Client: The site on this target, a bacterial HEPN domain-containing protein, mixes greasy and aromatic side chains with lysines and carboxylates on a mostly helical surface. How does a 65-residue minibinder cover the first kind while accommodating the charges of the second?

The target sequence is: MDKNKIALSSLALDLKRVALGYFRGSNSMAERFFEEALRRKKEIDSRKVKPYIRNLLSNFEKIMFDHDQKKQAEDALMYSTLFQNASLAKK

The starting binder is: MTEEERQSRIRRLRVYLAIFNKYKDSPDQREDIAILVQELDPFIRDAGQRAVLLPDGAWILVPLN

Predicted starting complex, target first:
């Protein structure tokens, strides 16, 4: 059982819920699950993930600095998709 | 979706592709990235674009049609 894969899968789920919060107009829901996503990122040993995954992990936090909820929802959903795929990748 | 929203999405998709293209010379990561591009395809097509793989291994967006 790979702890990094579990954390990536949890991160993907948290970001899907962030997207859902923004789509529903619930900033409190989106913010709560964004905080969860940040905790999941801290659980990932960056030295043990492929470089492209590391780059994605360093970039998704920019979602919280955009005040356009439609863009935030779209980006959260896109990162959720990317991290879910990363959780299923070999290695 | 407005034209401004569409152009914003295209700009952000290009950033994702630029990240991916940094690793085009890594065969292992290239295989993973091809799958990621497929997963982004609904967002790409909804913006009127399609992803194209160049001979050097880089991904670009071109208009759909």
């Amino acid at each position: 059982m790979d702890k990094n894969k579990i954390a990536l899968s949890s991160l993907a789920l948290d970001l899907k819920r962030v997207a859902l919060g923004y789509f529903r107009g619930s900033n409190s829901m989106a913010e709560r699950f964004f905080e969860e996503a940040l905790r999941r990122k801290k659980e990932i040993d960056s030295r043990k993930v492929k470089p492209y995954i590391r780059n994605l992990l360093s970039n998704f936090e920019k979602i919280m600095f955009d005040h356009d909820q439609k863009k935030q929802a779209e980006d959260a959903l896109m990162y959720s998709t990317l991290f879910q795929n990363a959780s299923l990748a070999k290695k | 979706m407005t034209e401004e929203e569409r152009q914003s999405r295209i700009r952000r998709l290009r950033v994702y592709l630029a990240i991916f293209n940094k690793y085009k010379d890594s065969p292992d990561q290239r295989e993973d990235i091809a799958i990621l591009v497929q997963e982004l395809d609904p967002f790409i097509r909804d913006a009127g674009q399609r992803a194209v793989l160049l001979p050097d291994g880089a991904w670009i967006l071109v208009p759909l049609n």

Consultant: It meets the site with two helices. We can compare each variant with the incumbent, meaning the best design so far. All structures here are computed, and every effect on binding is a prediction drawn from them, not a measurement.

Client: On the binder's second helix, Asp32 forms a salt bridge with target Lys50, and both touches and hydrogen-bonds to target Tyr52. Does Asp32 to Asn improve predicted binding?

Consultant: No, it is predicted to bind far worse. The variant has no reliable placement on the target, so its contacts can't be described. Asparagine keeps the shape but drops the charge, which suggests that the pairing with Lys50 matters.

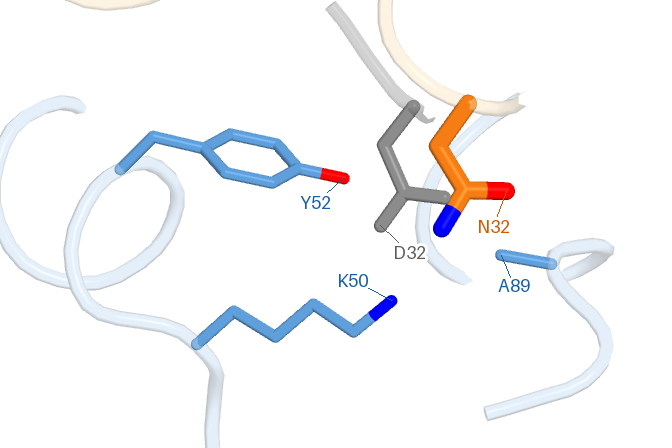
Binder Asp32 to Asn, with the old side chain gray, the new one orange, and target Lys50, Tyr52 and Ala89 blue. Each close-up shows one of several predicted models, with close polar atoms joined by dashes; the text counts only contacts that most of the models share.

Client: On the binder's first helix, Tyr16 hydrogen-bonds to target Asp75 and lies against Met78 and Tyr79. Gain, loss or no change from Tyr16 to Arg?

Consultant: A predicted loss. Arginine touches all three target residues and forms a salt bridge with Asp75. That probably fails to repay the cost of putting a charge on a largely nonpolar patch.

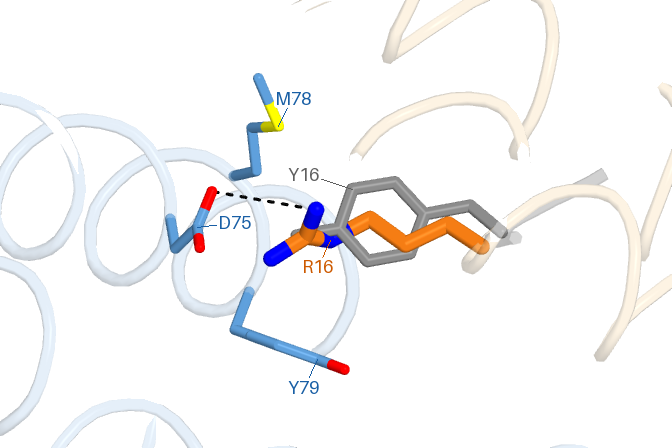
Binder Tyr16 to Arg, beside target Asp75, Met78 and Tyr79.

Client: What would you anticipate from changing that same Tyr16 to His?

Consultant: A decline in predicted binding. Histidine touches target Tyr79 and Leu82 but gives up Asp75 and Met78, and binder Gln29 loses contact with target Lys50. The smaller, polar ring may cover this patch poorly.

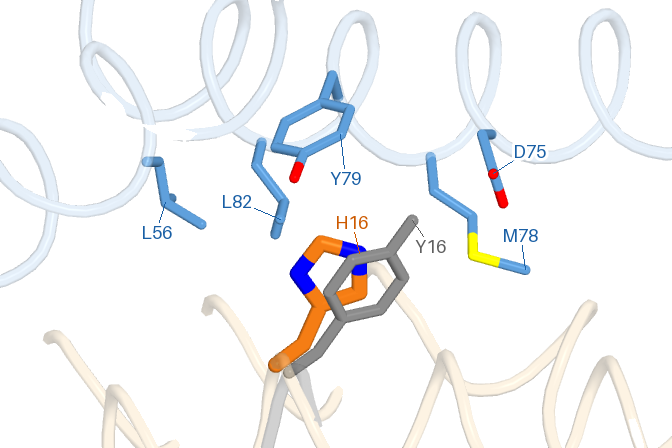
Binder Tyr16 to His, among target Leu56, Asp75, Met78, Tyr79 and Leu82.

Client: Back at the binder aspartate that meets target Lys50 and Tyr52, what does Asp32 to Ile do to modelled affinity?

Consultant: It lowers it sharply, and no trustworthy bound arrangement emerges. Isoleucine, like asparagine, is uncharged, so the missing carboxylate is again the likely cause.

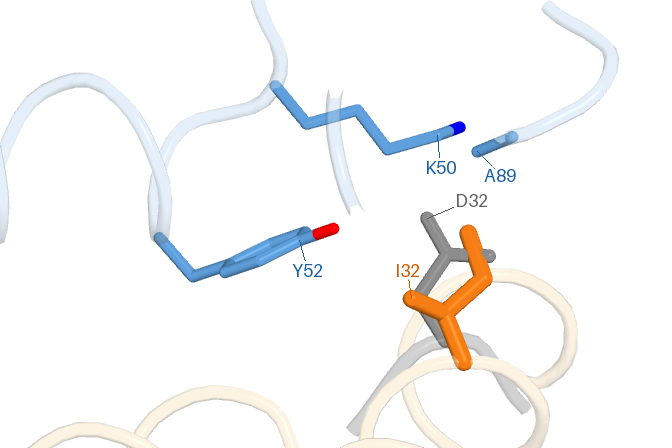
Binder Asp32 to Ile, near target Lys50, Tyr52 and Ala89.

Client: Binder Phe20, on the first helix, rests against target Leu82. Does Phe20 to Leu do anything at all?

Consultant: Yes, it greatly weakens predicted binding. Leucine only grazes target Tyr52, while binder Arg12 and Glu39 lose their packing against target Asp75 and Thr81, respectively. Leucine seems to lack the ring's reach and breadth.

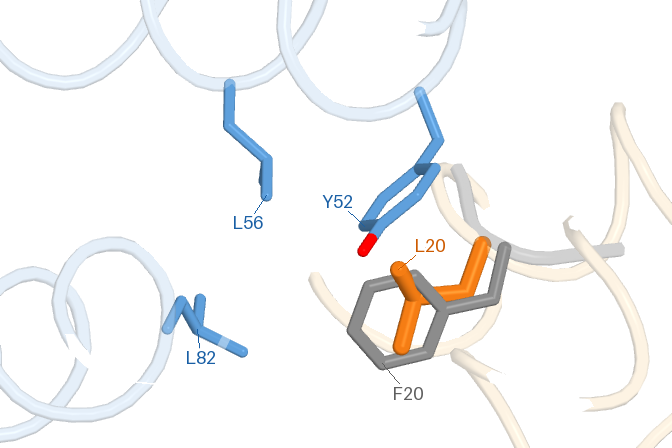
Binder Phe20 to Leu, with target Tyr52, Leu56 and Leu82.

Client: Binder Leu36, on the second helix, contacts target Tyr52, Leu82 and Asn85. Does Leu36 to Ala make a better binder?

Consultant: Yes, predicted binding goes up, and this becomes the incumbent. Alanine just brushes Leu82 and Asn85, but binder Phe20 now reaches Tyr52. Binder Asp28 trades its salt bridge to target Lys50 for a backbone hydrogen bond, and Asp32 settles against that lysine while losing its hydrogen bond to Tyr52. Removing bulk may let the neighbors seat better.

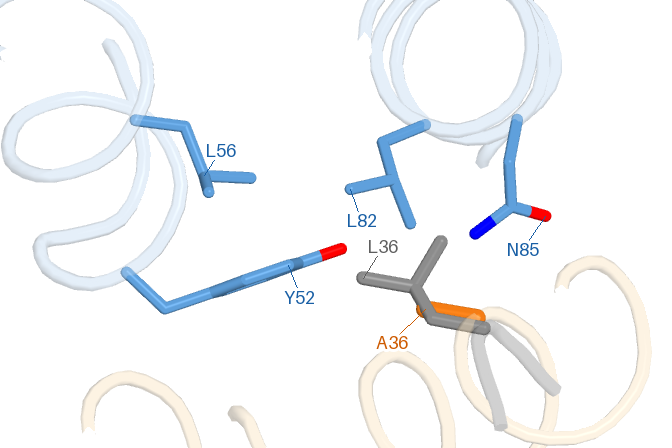
Binder Leu36 to Ala, facing target Tyr52, Leu56, Leu82 and Asn85.

Client: One helical turn along, binder Glu39 touches target Thr81 and Asn85. Gain, loss or no change from Glu39 to Ala?

Consultant: A predicted gain, so the incumbent now carries both alanines. Only the Asn85 contact remains. The glutamate has no salt bridge, so replacing it plausibly avoids stripping water from an unpaired charge.

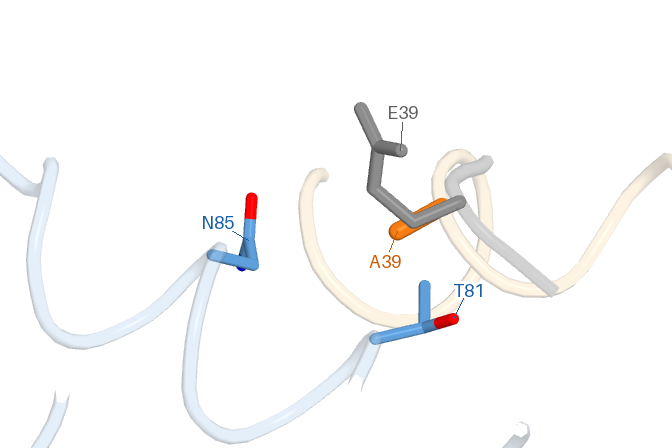
Binder Glu39 to Ala, beside target Thr81 and Asn85.

Client: Binder Ala36 now lightly touches target Tyr52, Leu82 and Asn85. What would you expect from Ala36 to His?

Consultant: A steep decline in computed binding. Histidine presses against all three plus target Ala86 and hydrogen-bonds to Tyr52. Binder Asp28 regains its salt bridge and Asp32 its hydrogen bond, as with leucine here. Despite the added contacts, the bulk probably prevents the seating that alanine allows.

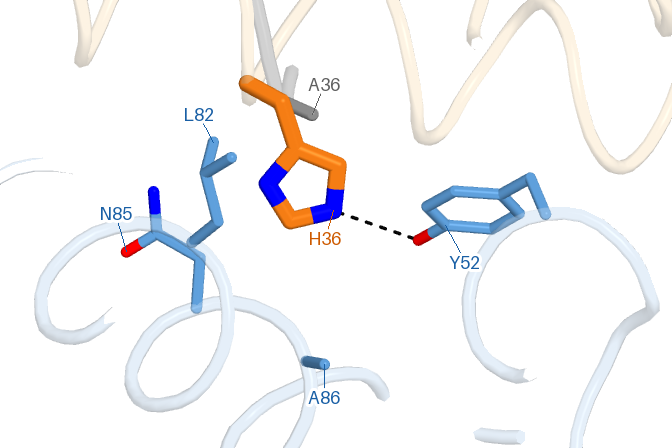
Binder Ala36 to His, with target Tyr52, Leu82, Asn85 and Ala86.

Client: The binder's own Arg50, on its first strand, has no steady contact with the target. What does Arg50 to Lys do to predicted affinity?

Consultant: Nothing meaningful, so the incumbent keeps arginine. Lysine makes no lasting contact either and preserves the charge, which likely explains the indifference.

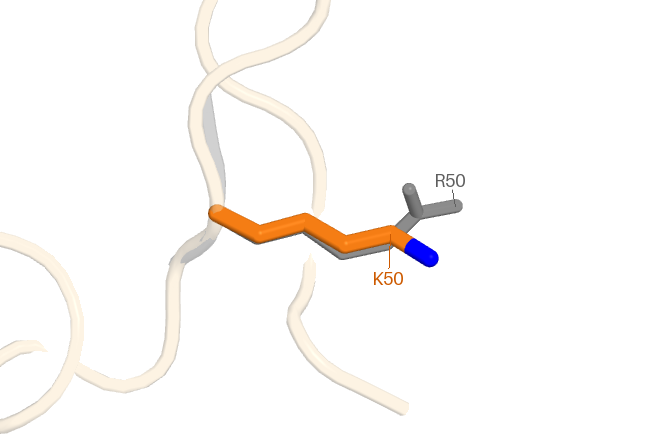
Binder Arg50 to Lys, with no target residue close enough to draw.

Client: Binder Glu5, early in the first helix, forms a salt bridge with target Lys70. Does Glu5 to Phe have any effect?

Consultant: Not really, it is predicted to be neutral and isn't kept. The ring lies against target Lys70, Lys71 and Glu74, and binder Arg9 adds packing with Glu74. The new contacts may simply offset the lost charge pair.

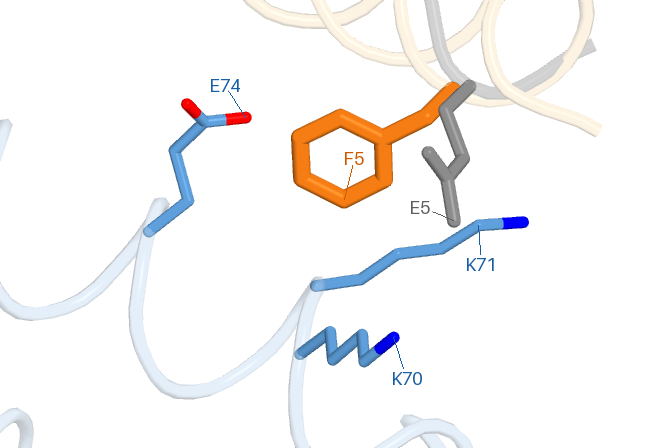
Binder Glu5 to Phe, near target Lys70, Lys71 and Glu74.

Client: Binder Gln29, on the second helix, sits against target Lys50, Pro51 and Tyr52 and hydrogen-bonds to the Tyr52 backbone. Does Gln29 to Glu help?

Consultant: No, it is predicted to bind worse. Glutamate retains all those interactions, so the contacts don't explain the decline.

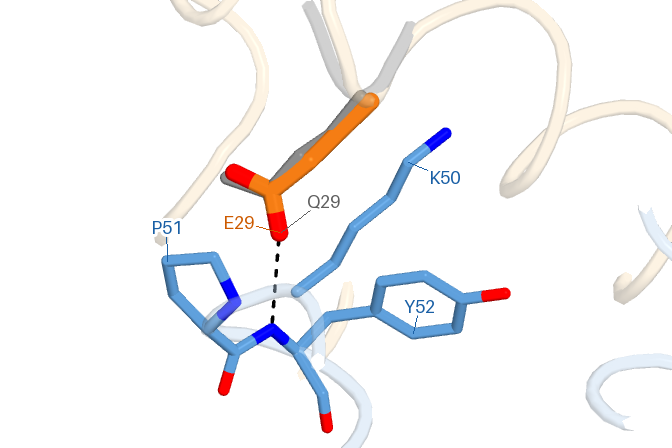
Binder Gln29 to Glu, beside target Lys50, Pro51 and Tyr52.

Client: Binder Ala58, on the second strand, makes no consistent target contact. Gain, loss or no change from Ala58 to Glu?

Consultant: No predicted change, and alanine stays. Glutamate also remains off the interface. Binder Arg12 adds packing with target Glu74, and Tyr16 a hydrogen bond to the backbone of target Asp75, without evident benefit.

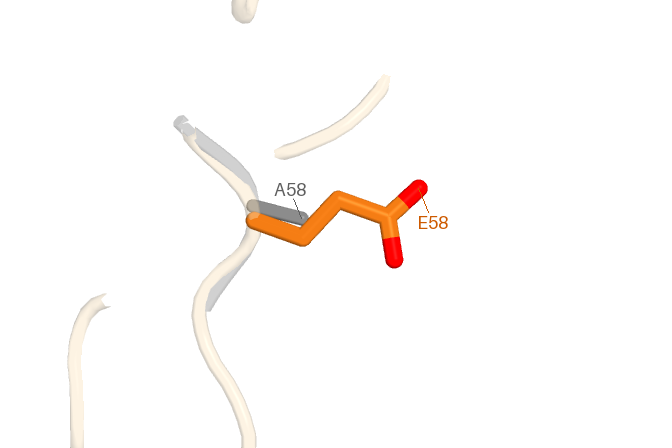
Binder Ala58 to Glu, with no target residue near enough to show.

Client: In the incumbent, Phe20 touches both Tyr52 and Leu82 of the target. What would you anticipate from Phe20 to Val?

Consultant: A large predicted decline. Valine scarcely reaches Tyr52, and binder Tyr16 also loses contact with Leu82. As with leucine, a smaller aliphatic group apparently can't fill the ring's space.

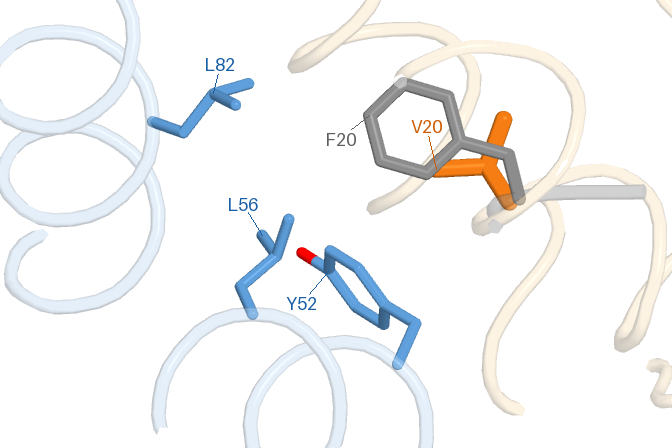
Binder Phe20 to Val, with target Tyr52, Leu56 and Leu82.

Client: Binder Phe43, on the second helix, covers target Leu77 and Met78. What does Phe43 to Met do to computed affinity?

Consultant: It lowers it. Methionine keeps Met78 but misses Leu77, and binder Arg9, Tyr16 and Ala39 each lose a contact, though Asp28 regains its salt bridge to target Lys50. A broad, rigid ring probably covers this spot better than a flexible chain.

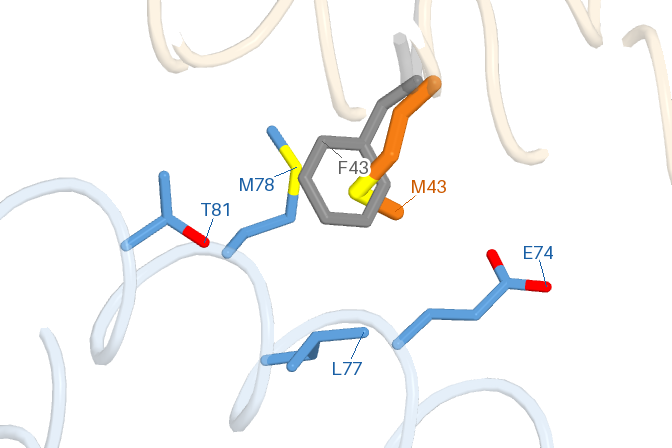
Binder Phe43 to Met, near target Glu74, Leu77, Met78 and Thr81.

Client: Return to binder Ala36, with its glancing contacts to target Tyr52, Leu82 and Asn85. Does Ala36 to Phe do anything?

Consultant: Yes, it severely weakens predicted binding. The ring contacts those three plus target Ile53 and Ala86, but binder Phe20 loses target Leu82, and binder Tyr23 lets go of target Asn55. Bulk here appears to push other side chains out of place.

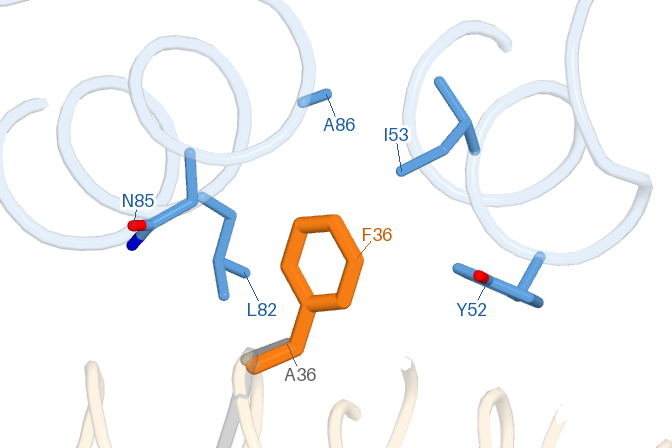
Binder Ala36 to Phe, among target Tyr52, Ile53, Leu82, Asn85 and Ala86.

Client: Binder Leu40, on the second helix, nestles against target Met78 and Leu82. Does Leu40 to Trp improve matters?

Consultant: No, modelled binding is far worse. Tryptophan keeps both contacts, adds target Thr81 and hydrogen-bonds to the Met78 backbone. However, binder Arg9, Tyr16 and Tyr23 all lose packing, which suggests that the large ring disturbs the first helix's fit.

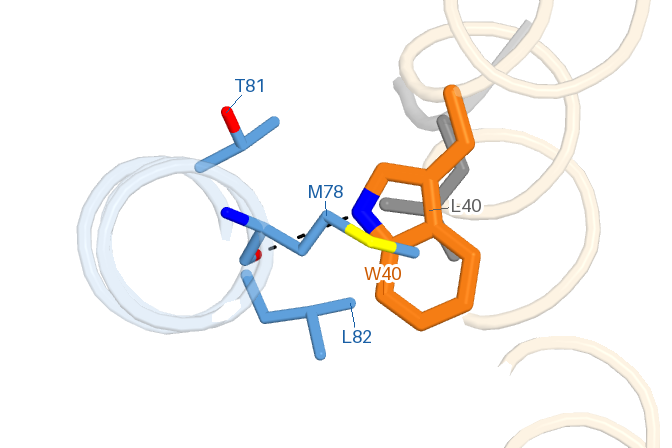
Binder Leu40 to Trp, facing target Met78, Thr81 and Leu82.

Client: Binder Tyr23, on the first helix, lies against target Pro51, Tyr52 and Asn55 and hydrogen-bonds to that asparagine. Gain, loss or no change from Tyr23 to Leu?

Consultant: A large predicted loss. Leucine keeps Pro51 and Tyr52 but not Asn55. Binder Gln29 loses its Lys50 contact and its hydrogen bond to Tyr52, and binder Arg12 its salt bridge with target Glu74. Tyrosine's ring and hydroxyl may both contribute, since this substitution removes them together.

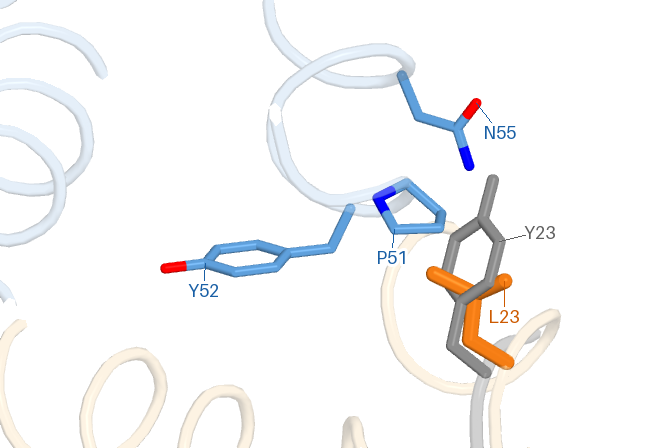
Binder Tyr23 to Leu, beside target Pro51, Tyr52 and Asn55.

Client: The incumbent's Tyr16 now rests on target Met78, Tyr79 and Leu82. What does Tyr16 to Ile do to predicted affinity?

Consultant: It raises it, and isoleucine joins the two alanines in the incumbent. It touches the same three residues, while binder Ile19 gains target Asn59 and binder Arg9 loses Met78. Given the arginine and histidine results, this patch likely prefers a compact, wholly nonpolar side chain.

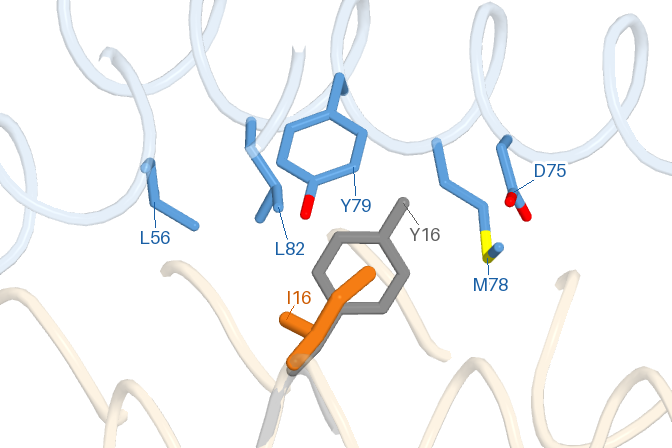
Binder Tyr16 to Ile, among target Leu56, Asp75, Met78, Tyr79 and Leu82.

Client: With Ile16 in place, binder Gln29 still touches target Lys50, Pro51 and Tyr52 and hydrogen-bonds to the Tyr52 backbone. Does Gln29 to Glu do anything here?

Consultant: Not really, it is predicted to be neutral, and glutamine stays. The contacts are again unchanged, so they don't reveal why the same substitution fares worse in the earlier background.

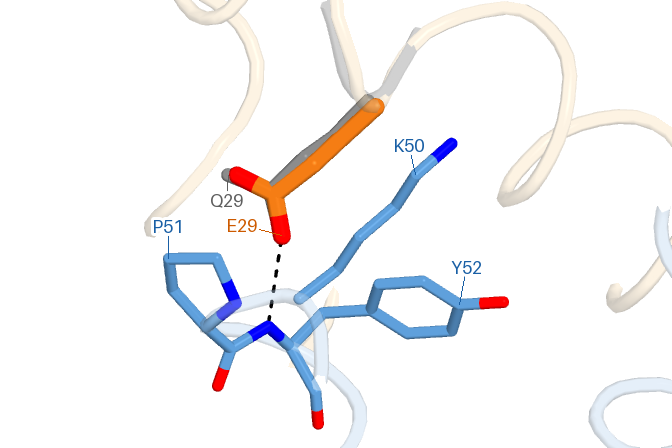
Binder Gln29 to Glu, with target Lys50, Pro51 and Tyr52.

Client: Which variant ranks highest overall?

Consultant: The one combining Tyr16 to Ile, Leu36 to Ala and Glu39 to Ala. It is predicted to bind far better than the start, with a confidently modelled interface.

Its sequence is: MTEEERQSRIRRLRVILAIFNKYKDSPDQREDIAIAVQALDPFIRDAGQRAVLLPDGAWILVPLN

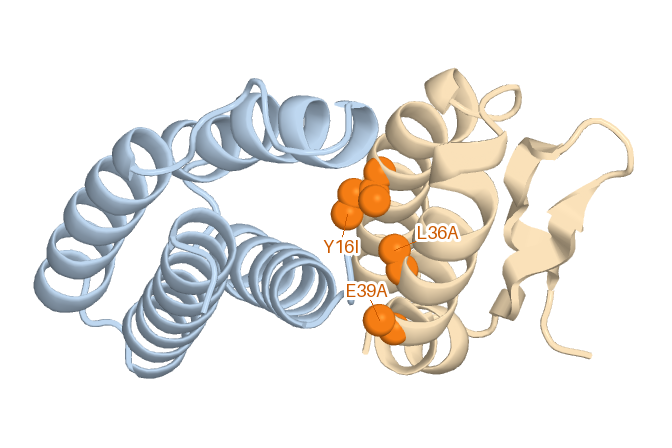
The whole final complex, with the target pale blue, the binder pale orange, and the substituted side chains Ile16, Ala36 and Ala39 as orange spheres.

Client: So what does this target want from a binder?

Consultant: The predictions favor a closely fitted nonpolar center over target Met78, Tyr79 and Leu82, extending to Tyr52 and Leu77. On the binder, that means compact Ile16, aromatic Phe20 and Phe43, and medium-sized Leu40. Alanine is preferred at 36 and 39, where taking up little room seems more useful than making contacts.

Around that center, they favor binder Asp32 paired with target Lys50, Tyr23 hydrogen-bonded to target Asn55, and Gln29 meeting the backbone of target Tyr52, where glutamate offers no advantage. Binder Arg9 and Arg12 pair with the target's acidic Glu74 and Asp75 patch, though no variant tests them directly. Binder positions 5, 50 and 58 each tolerate the one substitution tried.

The predictions argue against removing the binder's charge at 32, replacing its rings at 20, 23 or 43 with the smaller or more flexible chains tried, or putting arginine or histidine at 16. They also strongly disfavor large rings at 36 and 40, even when those add contacts of their own.